Target: IBR domain-containing protein from Dikarya; the sequence shown may be one domain of it: MSAASVEVNDGVFCAEHLREVCDDCNADFREENDSFYGFDTAERDPIICPPTSLNGDGAYECKKHHNWTCIQCFSWKKQIVKARRAAKETGT

Starting design, an antibody Fv with VH and VL, each chain numbered sequentially from its first residue: VH: QVQLQQSGAEVKKPGESLKISCEASGYDFDDYQIGWVRQMPGKGLEWMGIIDAYADYIRYSPPFQGQVTITADRSITTAYLEWSSLKASDTAMYYCARLFHYRGNFVFDPWGQGTLVTVSS VL: DIQMTQSPDSLAVSLGERATINCESSQTLFSELRQANLLAWYQQKPGQPPKLLISWASTRASGVPDRFSGSGSGTSFTLTISSLQAEDVAVYYCQQTLKISFTFGQGTRLEIK

Predicted structure:
């Protein structure tokens, strides 16, 4: 049985804690998030979901801008690429 | 509005080098990958590889690894496919296509018009 | 890699009649996370580049006539043209989009009978 997940502007996180990798939920969504942008799986650090709130339509909004499609708060590809580059540099 | 414009047809001899181009317009080039697809005369579509120019990420289909080089130039929103030494068996139509992804769905859309490469002595 | 096999390799159908093209994958294309089958169909008319027809097994792309429909799930998928038109003469390709290898089927040539 896989851990419950939610989407925050196409990023996938555990439903309870909004973490891409969550020890409490025994969940790891890095493969899903990498593959969304056409990348193969990498042993990278997790991306960080910023503070959000659930709106009346069931979408997660960033708390800073109250925007469920916020390109500033939900820049998953930029975080993923940064984390992938960092993983390469450590030689894993 | 979203367009991929490929360089023109090429007639080459075995052993010559070649670099063909695919210029993207109408979207943010950094947001999507460009793929290359070969179609040999009378044959089907073969995925050759993809490039994400923003991420400096290139993935080749195994039969094409080491056979071609895929590159890109973000400043002119252009992807390239390059051979260092053409063979007669490289005679084919070559397409570029944008790898469009939305809500976990991947499709090639749009496609370039194709570049016919003919390699004969 | 996920292997994609189309059938038949070619078919001829009379104008106004139904054409049916099948695609089988070597493993399921259903994504539990996306709640969708990750399969696309493309049309390639003579002398033209391929064009996207259908994504997610059954969602028509913009501008595609409603006579084109996709169905199926798991490992077995069907493209149906409900009333064949002359402009539908083409080779049709399925493609799996679940894995990054993006494997195409070998193609199905559709002609007017």

Whether each change strengthened, weakened or preserved binding was judged by computation, as were all the structures described; nothing here was measured.

## VH D52Q

The first mutant carried a single swap, D52Q in CDR-H2 of VH, made on the starting design, which served as the first running best. The swap was predicted to leave the hold of the binder on the target much looser. VH Asp52 had formed a salt bridge with the target's Lys77 and rested against the target's Phe39. With Gln52, the model reached no pose firm enough to read contacts from. Glutamine is close to aspartate in size but has no charge, so the lost pairing with a lysine probably explains much of the fall. The starting design remained the running best.

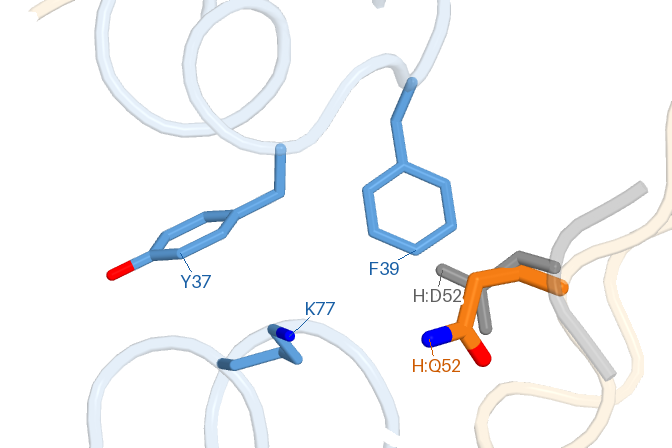
VH D52Q, with the old side chain in gray, the new one in orange and the target's Tyr37, Phe39 and Lys77 in blue. Dashes in these pictures mark polar contacts in a single prediction; some don't hold up in repeat predictions, and the text doesn't count them.

## VH D52W, R59K and Y102L

This mutant put three swaps into VH: D52W and R59K in CDR-H2, and Y102L in CDR-H3. It bound the target much worse, probably. In the running best, VH Asp52 paired with the target's Lys77, VH Arg59 made a salt bridge with the target's Asp40, and VH Tyr102 only grazed the target's Phe36. The mutant's predicted pose was too uncertain to show what replaced them. Losing the negative charge at 52 again fits the result, since R59K at least kept its charge, but the three swaps cannot be separated. None was kept.

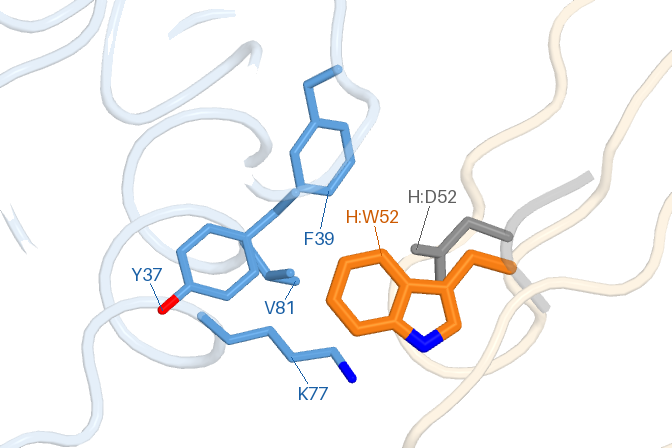
VH D52W beside the target's Tyr37, Phe39, Lys77 and Val81.

## VH H101Y and VL S31K

Here one swap fell in CDR-H3, H101Y in VH, and one in CDR-L1, S31K in VL. Binding-wise, the mutant was predicted to be improved. VH His101 had lain against the target's Phe36 and Tyr37, with a side-chain hydrogen bond to the backbone of Phe36; Tyr101 lost that bond but stayed against both residues. VL Ser31 had no steady contact, whereas Lys31 reached the target's Glu32 and formed a salt bridge with it. Nearby, VL Leu33 gained contact with the target's Phe29, and the side chain of VL Arg34 gained a hydrogen bond to the backbone of Asp10. VH Phe106 lost its contact with the target's Ser35. The new pairing of opposite charges at VL 31 is a plausible source of the gain, though the swaps were not tested apart. Both were carried into the new running best.

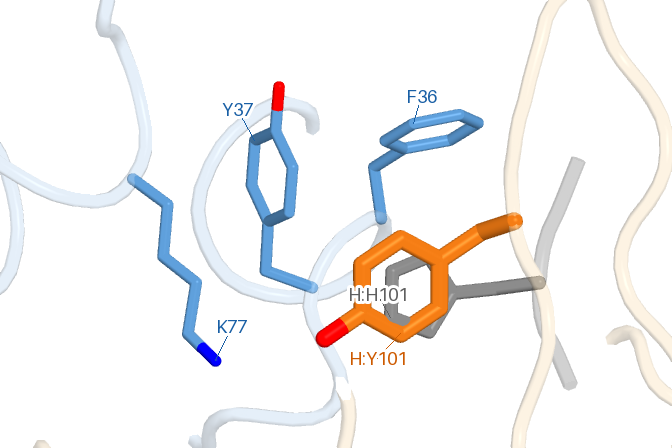
VH H101Y beside the target's Phe36, Tyr37 and Lys77.

## VH Y57T and VL K31I

It was through Y57T in CDR-H2 of VH and K31I in CDR-L1 of VL that the binder was next modified, and its affinity for the target was predicted to fall sharply. VH Tyr57 had rested against the target's Phe39 and made side-chain hydrogen bonds to both the backbone and the side chain of Asp40. VL Lys31 had held its salt bridge with the target's Glu32. No trustworthy pose emerged for the mutant. Threonine lacks the aromatic ring and isoleucine lacks the charge, so either swap could have done the damage. The running best stood.

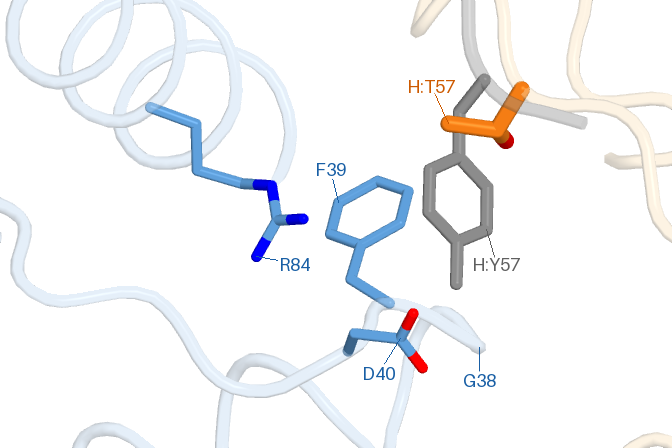
VH Y57T beside the target's Gly38, Phe39, Asp40 and Arg84.

## VH A55V, VH Y102T and VL K31Y

With A55V in CDR-H2 and Y102T in CDR-H3 of VH, plus K31Y in CDR-L1 of VL, the hold of the binder on the target was expected to loosen greatly. VH Ala55 had sat against the target's Phe39 and Val81, VH Tyr102 had brushed Asp10 and Thr69, and VL Lys31 had paired with Glu32. The model could not place the mutant reliably, so the new contacts are unknown. Tyrosine at VL 31 gives up the positive charge facing a glutamate, which may have contributed, but the blame cannot be divided. The running best was unchanged.

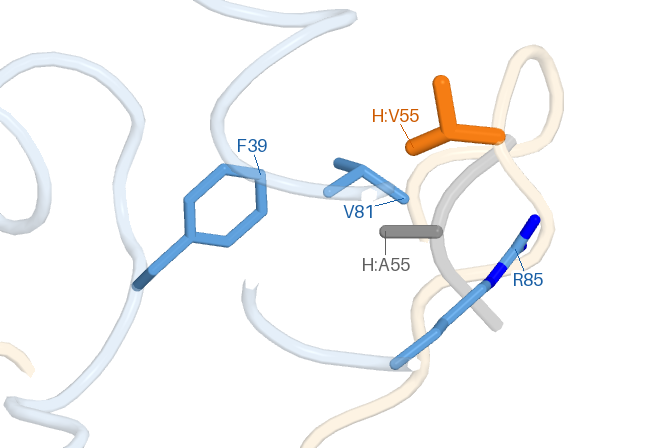
VH A55V beside the target's Phe39, Val81 and Arg85.

## VL L33I

This mutant had one swap, L33I in CDR-L1 of VL. It was predicted to leave the hold of the binder on the target tighter than in the running best. VL Leu33 had lain against the target's Phe29 and Glu32; Ile33 kept both and added Val12. The one loss elsewhere was the contact of VH Phe106 with the target's Phe36. Leucine and isoleucine are equally greasy and equal in size, so the gain probably came from the different branching, which seems to suit this partly hydrophobic spot. L33I was carried forward.

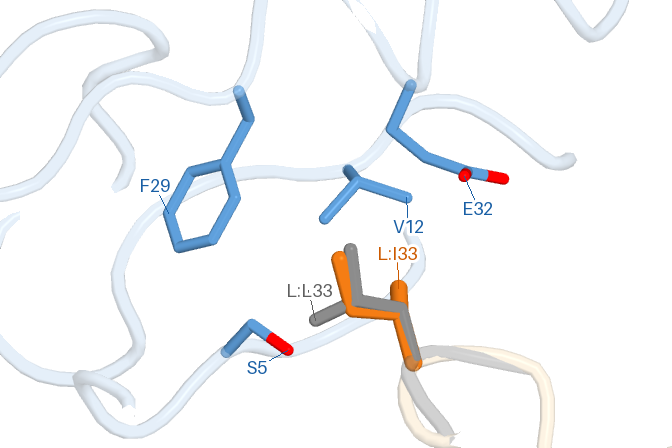
VL L33I beside the target's Ser5, Val12, Phe29 and Glu32.

## VH Y54V, VH G104Y and VL R34G

Y54V in CDR-H2 and G104Y in CDR-H3 of VH were combined with R34G in CDR-L1 of VL. The mutant bound the target much worse, probably. VH Tyr54 had rested against the target's Lys78 and Val81, with a backbone hydrogen bond to Arg85, while VH Gly104 had just skimmed Asp10 and Phe36. VL Arg34 had done more: salt bridges with the target's Glu7 and Glu32, a side-chain hydrogen bond to the backbone of Asp10, and contact with Glu32 and Phe36. The mutant gave no dependable pose. Glycine has no side chain to replace any of arginine's contacts, a likely contributor, but this mutant alone cannot prove it. All three swaps were dropped.

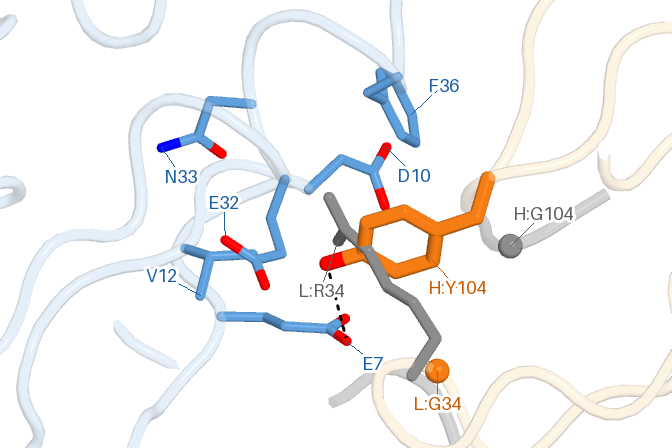
VL R34G and VH G104Y beside the target's Glu7, Asp10, Val12, Glu32, Asn33 and Phe36.

## VH F106H

The only swap here was F106H in CDR-H3 of VH. Binding-wise, the mutant was predicted to be improved. In the running best, VH Phe106 had only slight contact with the target's Ser35, Phe36 and Gly38. His106 settled against Phe36 and made a side-chain hydrogen bond to its backbone, and VH Tyr101 gained a hydrogen bond to the target's Lys77. Histidine keeps an aromatic ring but can also hydrogen-bond, which phenylalanine's side chain cannot, and that probably explains the gain. F106H joined the running best.

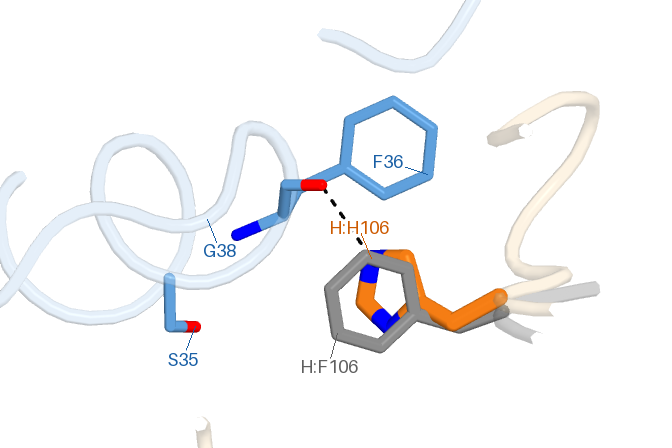
VH F106H beside the target's Ser35, Phe36 and Gly38.

## VH N105M and VL R34K

The binder was modified through N105M in CDR-H3 of VH and R34K in CDR-L1 of VL, and its affinity for the target was predicted to fall steeply. VH Asn105 had merely brushed the target's Phe36, and Met105 had no steady contact. VL Lys34 kept the salt bridge with the target's Glu7 but lost the one with Glu32, the hydrogen bond to the backbone of Asp10, and the contacts with Glu32 and Phe36. Also gone were the hydrogen bond from VH Tyr101 to Lys77, the backbone hydrogen bond from VH Arg103 to Asp10, and the contact of VL Lys31 against Glu32. Since lysine preserved the charge at VL 34, charge alone was probably not enough there, although N105M may have played a part. The running best held.

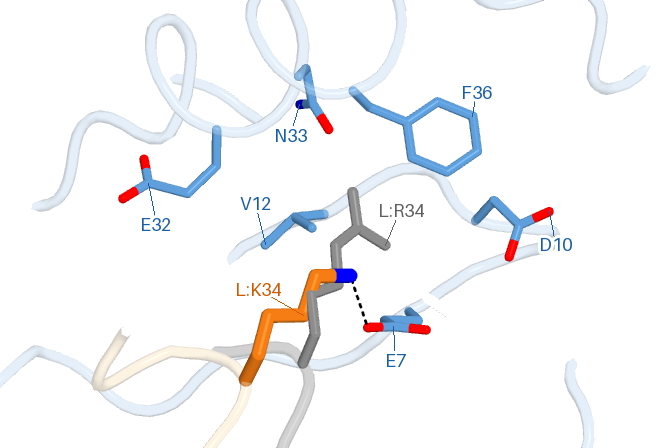
VL R34K beside the target's Glu7, Asp10, Val12, Glu32, Asn33 and Phe36.

## VH R103H, VL I33L and VL R34H

With R103H in CDR-H3 of VH, and I33L and R34H in CDR-L1 of VL, the hold of the binder on the target was expected to loosen greatly. VH 103 lost its backbone hydrogen bond to the target's Asp10. VL Leu33 kept Val12 and Glu32 but gave up Phe29. VL His34 retained only a hydrogen bond to Glu7. VH His106 gained a side-chain hydrogen bond to the backbone of Ser35, while VH Tyr101 lost its bond to Lys77 and VL Lys31 its contact against Glu32. Histidine is smaller than arginine and at most weakly charged, so it probably served the two glutamates poorly; how much the other swaps cost is unresolved. None was kept.

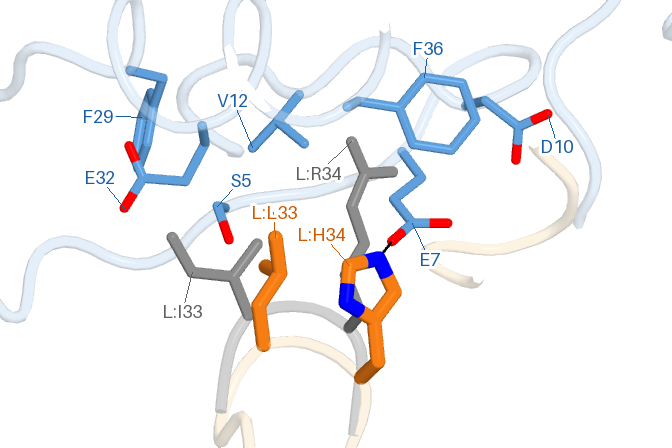
VL R34H and I33L beside the target's Ser5, Glu7, Asp10, Val12, Phe29, Glu32 and Phe36.

## VH A55V, Y101R and Y102T

All three swaps lay in VH: A55V in CDR-H2, and Y101R and Y102T in CDR-H3. Together they were predicted to leave the binder's hold on the target much looser. Val55 still touched the target's Phe39 and Val81, as Ala55 had. Arg101 stayed against Phe36 and Tyr37 but lost tyrosine's hydrogen bond to Lys77, and Thr102 lost even the faint contact Tyr102 had made with Asp10 and Phe36. The salt bridge between VH Asp56 and the target's Arg85 disappeared, as did the backbone hydrogen bond from VH Arg103 to Asp10. Arginine near the target's Lys77 sets like charges close together, a possible cause that this mutant does not isolate. The running best stayed.

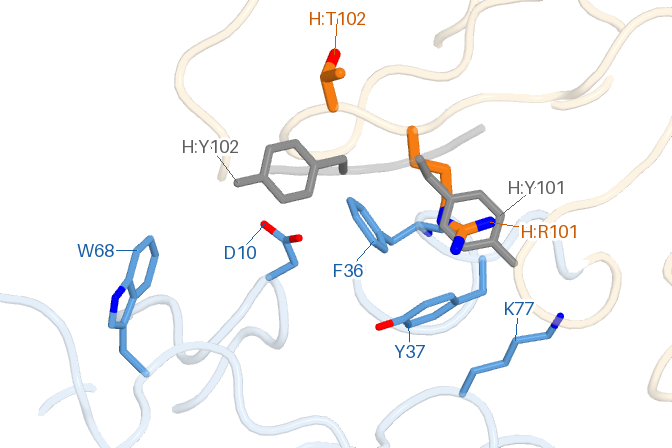
VH Y101R and Y102T beside the target's Asp10, Phe36, Tyr37, Trp68 and Lys77.

## VH Y32L

This mutant carried Y32L alone, in CDR-H1 of VH. It bound the target much worse, probably. VH Tyr32 had little direct contact to lose, only a light touch on the target's Lys77, and Leu32 had none that was steady. Its neighbors changed more: VH Asp31 lost a backbone hydrogen bond to Lys77, and VH Gln33 lost both its contact with Gly38 and its side-chain hydrogen bond to that residue's backbone. Tyr32 may therefore matter mainly by supporting the loop, though the contacts do not settle this. Y32L was dropped.

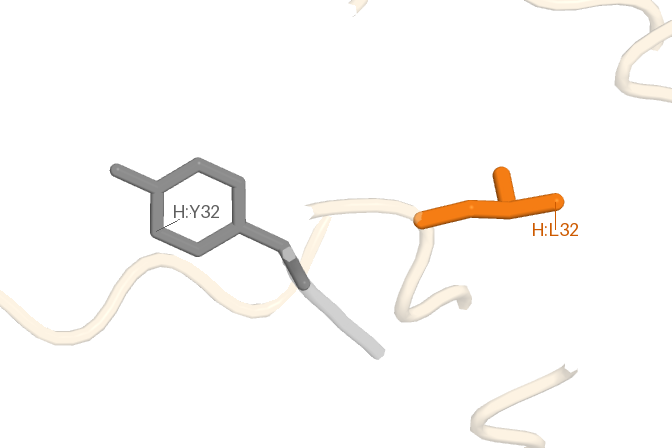
VH Y32L, with the old binder laid onto the new pose; no target residue is close enough to be drawn.

## VH Y54W and R103Y

Y54W in CDR-H2 and R103Y in CDR-H3 were both in VH. Binding-wise, the mutant was predicted to be impaired, though less severely than many others. Trp54 kept tyrosine's contacts with the target's Lys78 and Val81 and the backbone hydrogen bond to Arg85, and added Lys77. Tyr103 lost the backbone hydrogen bond to Asp10 and only skimmed that residue. VH Tyr101 exchanged its hydrogen bond to Lys77 for one to the backbone of Tyr37. Because position 54 lost no contact, the change at 103 is the likelier cause, but that remains a guess. Neither swap was kept.

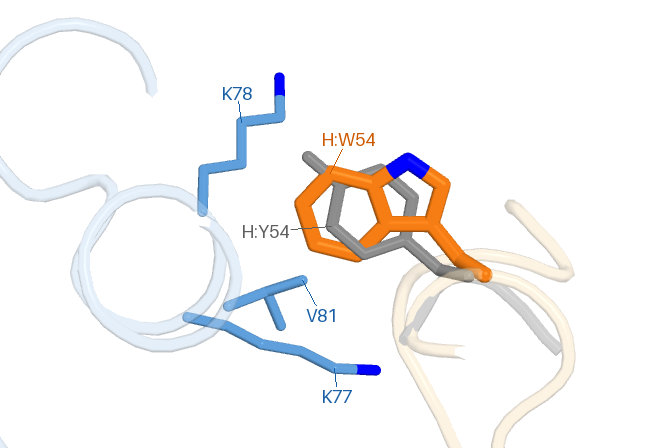
VH Y54W beside the target's Lys77, Lys78 and Val81.

## VL R34N

It was through R34N alone, in CDR-L1 of VL, that the binder was modified, and its affinity for the target was predicted to fall sharply. Arg34's salt bridges with the target's Glu7 and Glu32, its hydrogen bond to the backbone of Asp10 and its contacts with Glu32 and Phe36 all vanished, leaving Asn34 with a faint touch on Glu7. VH Arg103 lost its backbone hydrogen bond to Asp10, and VL Lys31 its contact against Glu32; a new side-chain hydrogen bond from VH His106 to the backbone of Ser35 did not make up for this. Asparagine is shorter and uncharged, so it probably cannot answer two glutamates. With no other swap present, the loss belongs to position 34. The running best was retained.

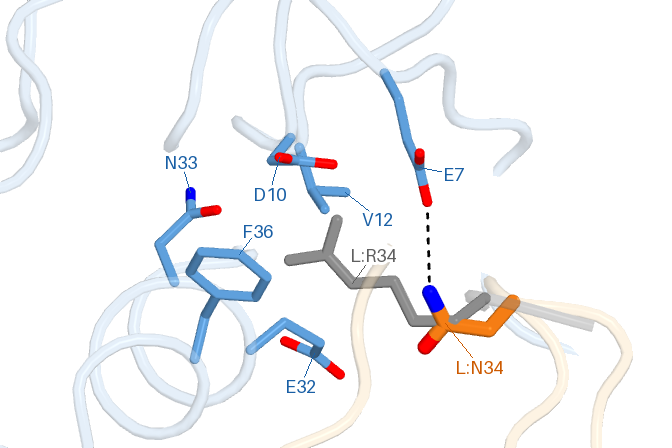
VL R34N beside the target's Glu7, Asp10, Val12, Glu32, Asn33 and Phe36.

## VH Y102T

With Y102T alone, in CDR-H3 of VH, the hold of the binder on the target was predicted to be about unchanged. Both Tyr102 and Thr102 only grazed the target's Asp10 and Phe36, and the one contact lost was that of VL Ile100 with Gly38. A side chain so lightly engaged probably had little to lose. The same swap was thus unlikely to have sunk the A55V, Y101R and Y102T mutant by itself. With no gain predicted, the running best kept Tyr102.

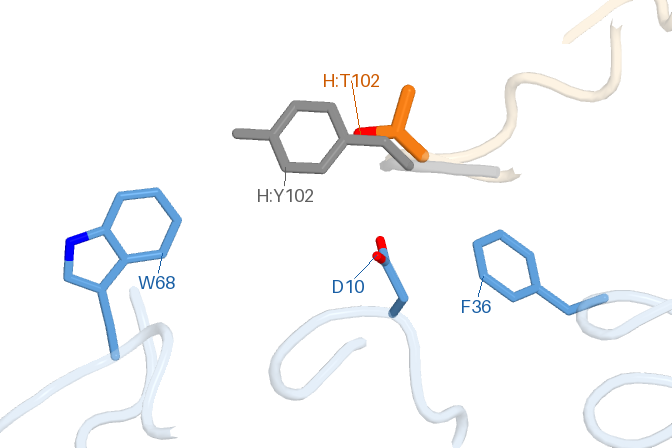
VH Y102T beside the target's Asp10, Phe36 and Trp68.

## VH Y57W, VH F100N and VL L38F

This mutant joined Y57W in CDR-H2 and F100N in CDR-H3 of VH with L38F in CDR-L1 of VL. It was predicted to leave the binder's hold on the target tighter. VH Trp57 gave up both hydrogen bonds to the target's Asp40 but lay against Gly38 and Phe39. VH position 100 had no steady contact before or after. VL Leu38 had none either, whereas Phe38 reached the target's Phe36. In VH, Asp28 and Asp31 gained salt bridges with Lys78, and Asp52 came to rest against Lys77; Asp31 lost its backbone hydrogen bond to Lys77, and Gln33 its contact and hydrogen bond with Gly38. Added aromatic surface near Phe36 and Phe39 may explain the gain, but the swaps were not separated. All three entered the running best.

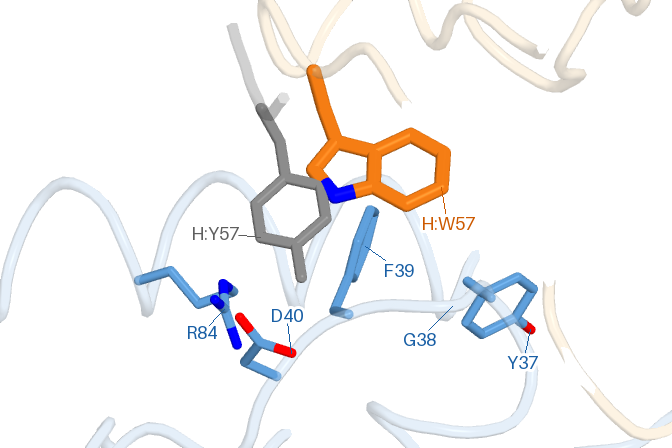
VH Y57W beside the target's Tyr37, Gly38, Phe39, Asp40 and Arg84.

## VH Y54V, VH Y102V and VL I33W

Y54V in CDR-H2 and Y102V in CDR-H3 of VH were paired with I33W in CDR-L1 of VL. The mutant bound the target much worse, probably. In the new running best, VH Tyr102 was far more engaged than before: it lay against the target's Asn9, Tyr37, Ile71 and Trp76, made a backbone hydrogen bond to Asp10, and made side-chain hydrogen bonds to the backbones of Trp76 and Lys77. VH Tyr54 and VL Ile33 kept their earlier contacts. The mutant's pose was too unsure to interpret. Valine has neither tyrosine's ring nor its hydroxyl, so Y102V was probably costly by this stage, but the three swaps came together. None was kept.

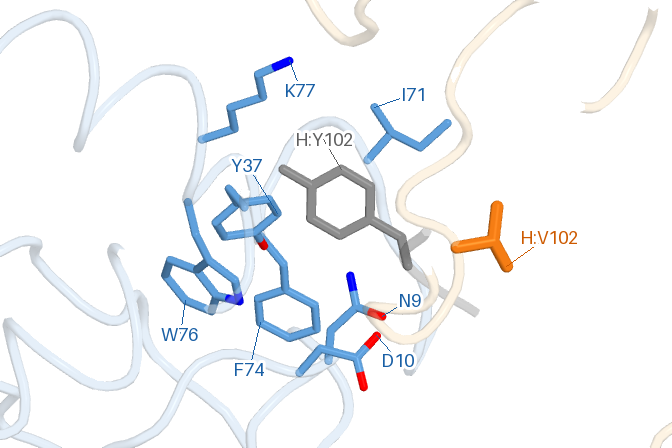
VH Y102V beside the target's Asn9, Asp10, Tyr37, Ile71, Phe74, Trp76 and Lys77.

## VL R34V

The swap was R34V alone, in CDR-L1 of VL. Binding-wise, the mutant was predicted to be severely impaired. Arg34 had held salt bridges with the target's Glu7 and Glu32, a hydrogen bond to the backbone of Asp10, and contacts with Val12, Glu32 and Phe36; Val34 only skimmed Glu7. Also lost were the salt bridge between VH Arg59 and Asp40, the hydrogen bond from VH Tyr102 to the backbone of Lys77, and that from VL Lys31 to Ser35. New contacts of VH Tyr102 and Arg103 with Trp68, and a backbone hydrogen bond from Arg103 to Asp10, did not compensate. An uncharged side chain facing two glutamates is the likely reason. The running best stood.

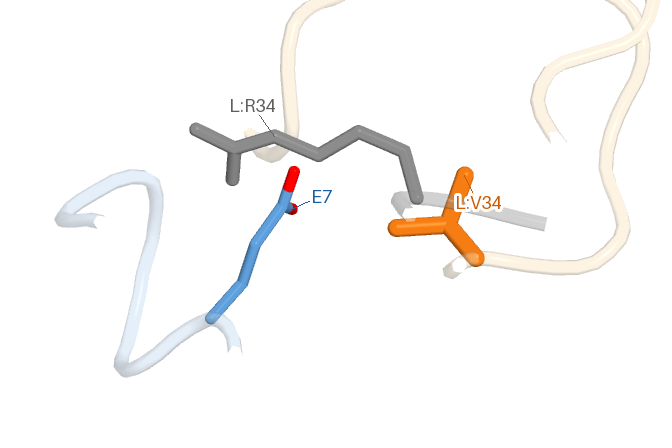
VL R34V, with the old binder laid onto the new pose, beside the target's Glu7.

## Overall best

The overall best was the mutant that brought in Y57W, F100N and L38F. Against the starting design it carried Y57W, F100N, H101Y and F106H in VH, and S31K, L33I and L38F in VL, and it was predicted to bind much more strongly: VH: QVQLQQSGAEVKKPGESLKISCEASGYDFDDYQIGWVRQMPGKGLEWMGIIDAYADWIRYSPPFQGQVTITADRSITTAYLEWSSLKASDTAMYYCARLNYYRGNHVFDPWGQGTLVTVSS VL: DIQMTQSPDSLAVSLGERATINCESSQTLFKEIRQANFLAWYQQKPGQPPKLLISWASTRASGVPDRFSGSGSGTSFTLTISSLQAEDVAVYYCQQTLKISFTFGQGTRLEIK

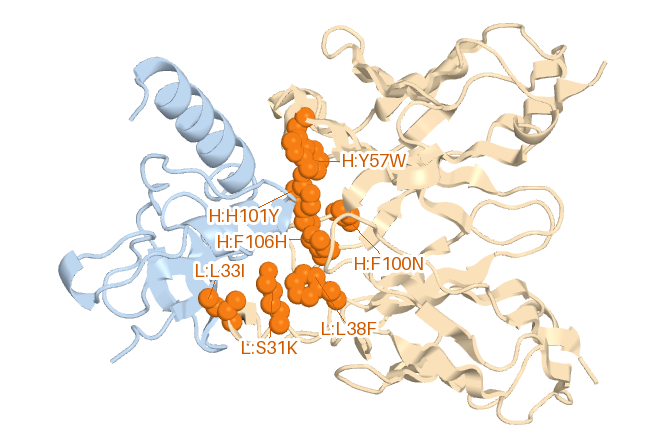
The whole final complex, with the target in pale blue, the binder in pale orange and the side chains that differ from the start as orange spheres.

## What this target wants from a binder

The predictions favor matching charges on two acidic and basic patches, with aromatic side chains against the target's Phe36, Tyr37 and Phe39.

The clearest demand is arginine at VL 34, facing the target's Glu7 and Glu32. Asparagine and valine each failed there alone, and glycine, lysine and histidine failed in company. Lysine at VL 31 appears to help by pairing with Glu32; isoleucine and tyrosine there came only in mutants that fell. Isoleucine suits VL 33, where leucine was weaker in the direct comparison.

Toward the target's Lys77, Lys78 and Arg85, acidic side chains are favored. Asp52 in VH should stay, since even glutamine was costly. VH Asp28, Asp31 and Asp56 also form salt bridges in the final model, but were never swapped.

Histidine at VH 106 is favored over phenylalanine. Tyrosine at VH 101 and tryptophan at VH 57 sit in the best design, though both arrived with other swaps. Tyr32 in VH is best left alone despite its slight contact. Tyr102 could become threonine without predicted loss in an earlier binder, but it makes many more contacts in the final one, so that tolerance may no longer hold.

What to avoid is removing charge opposite Glu7, Glu32 or Lys77. Small side chains at VH 54 and 57 are also doubtful, though they were tried only alongside other swaps.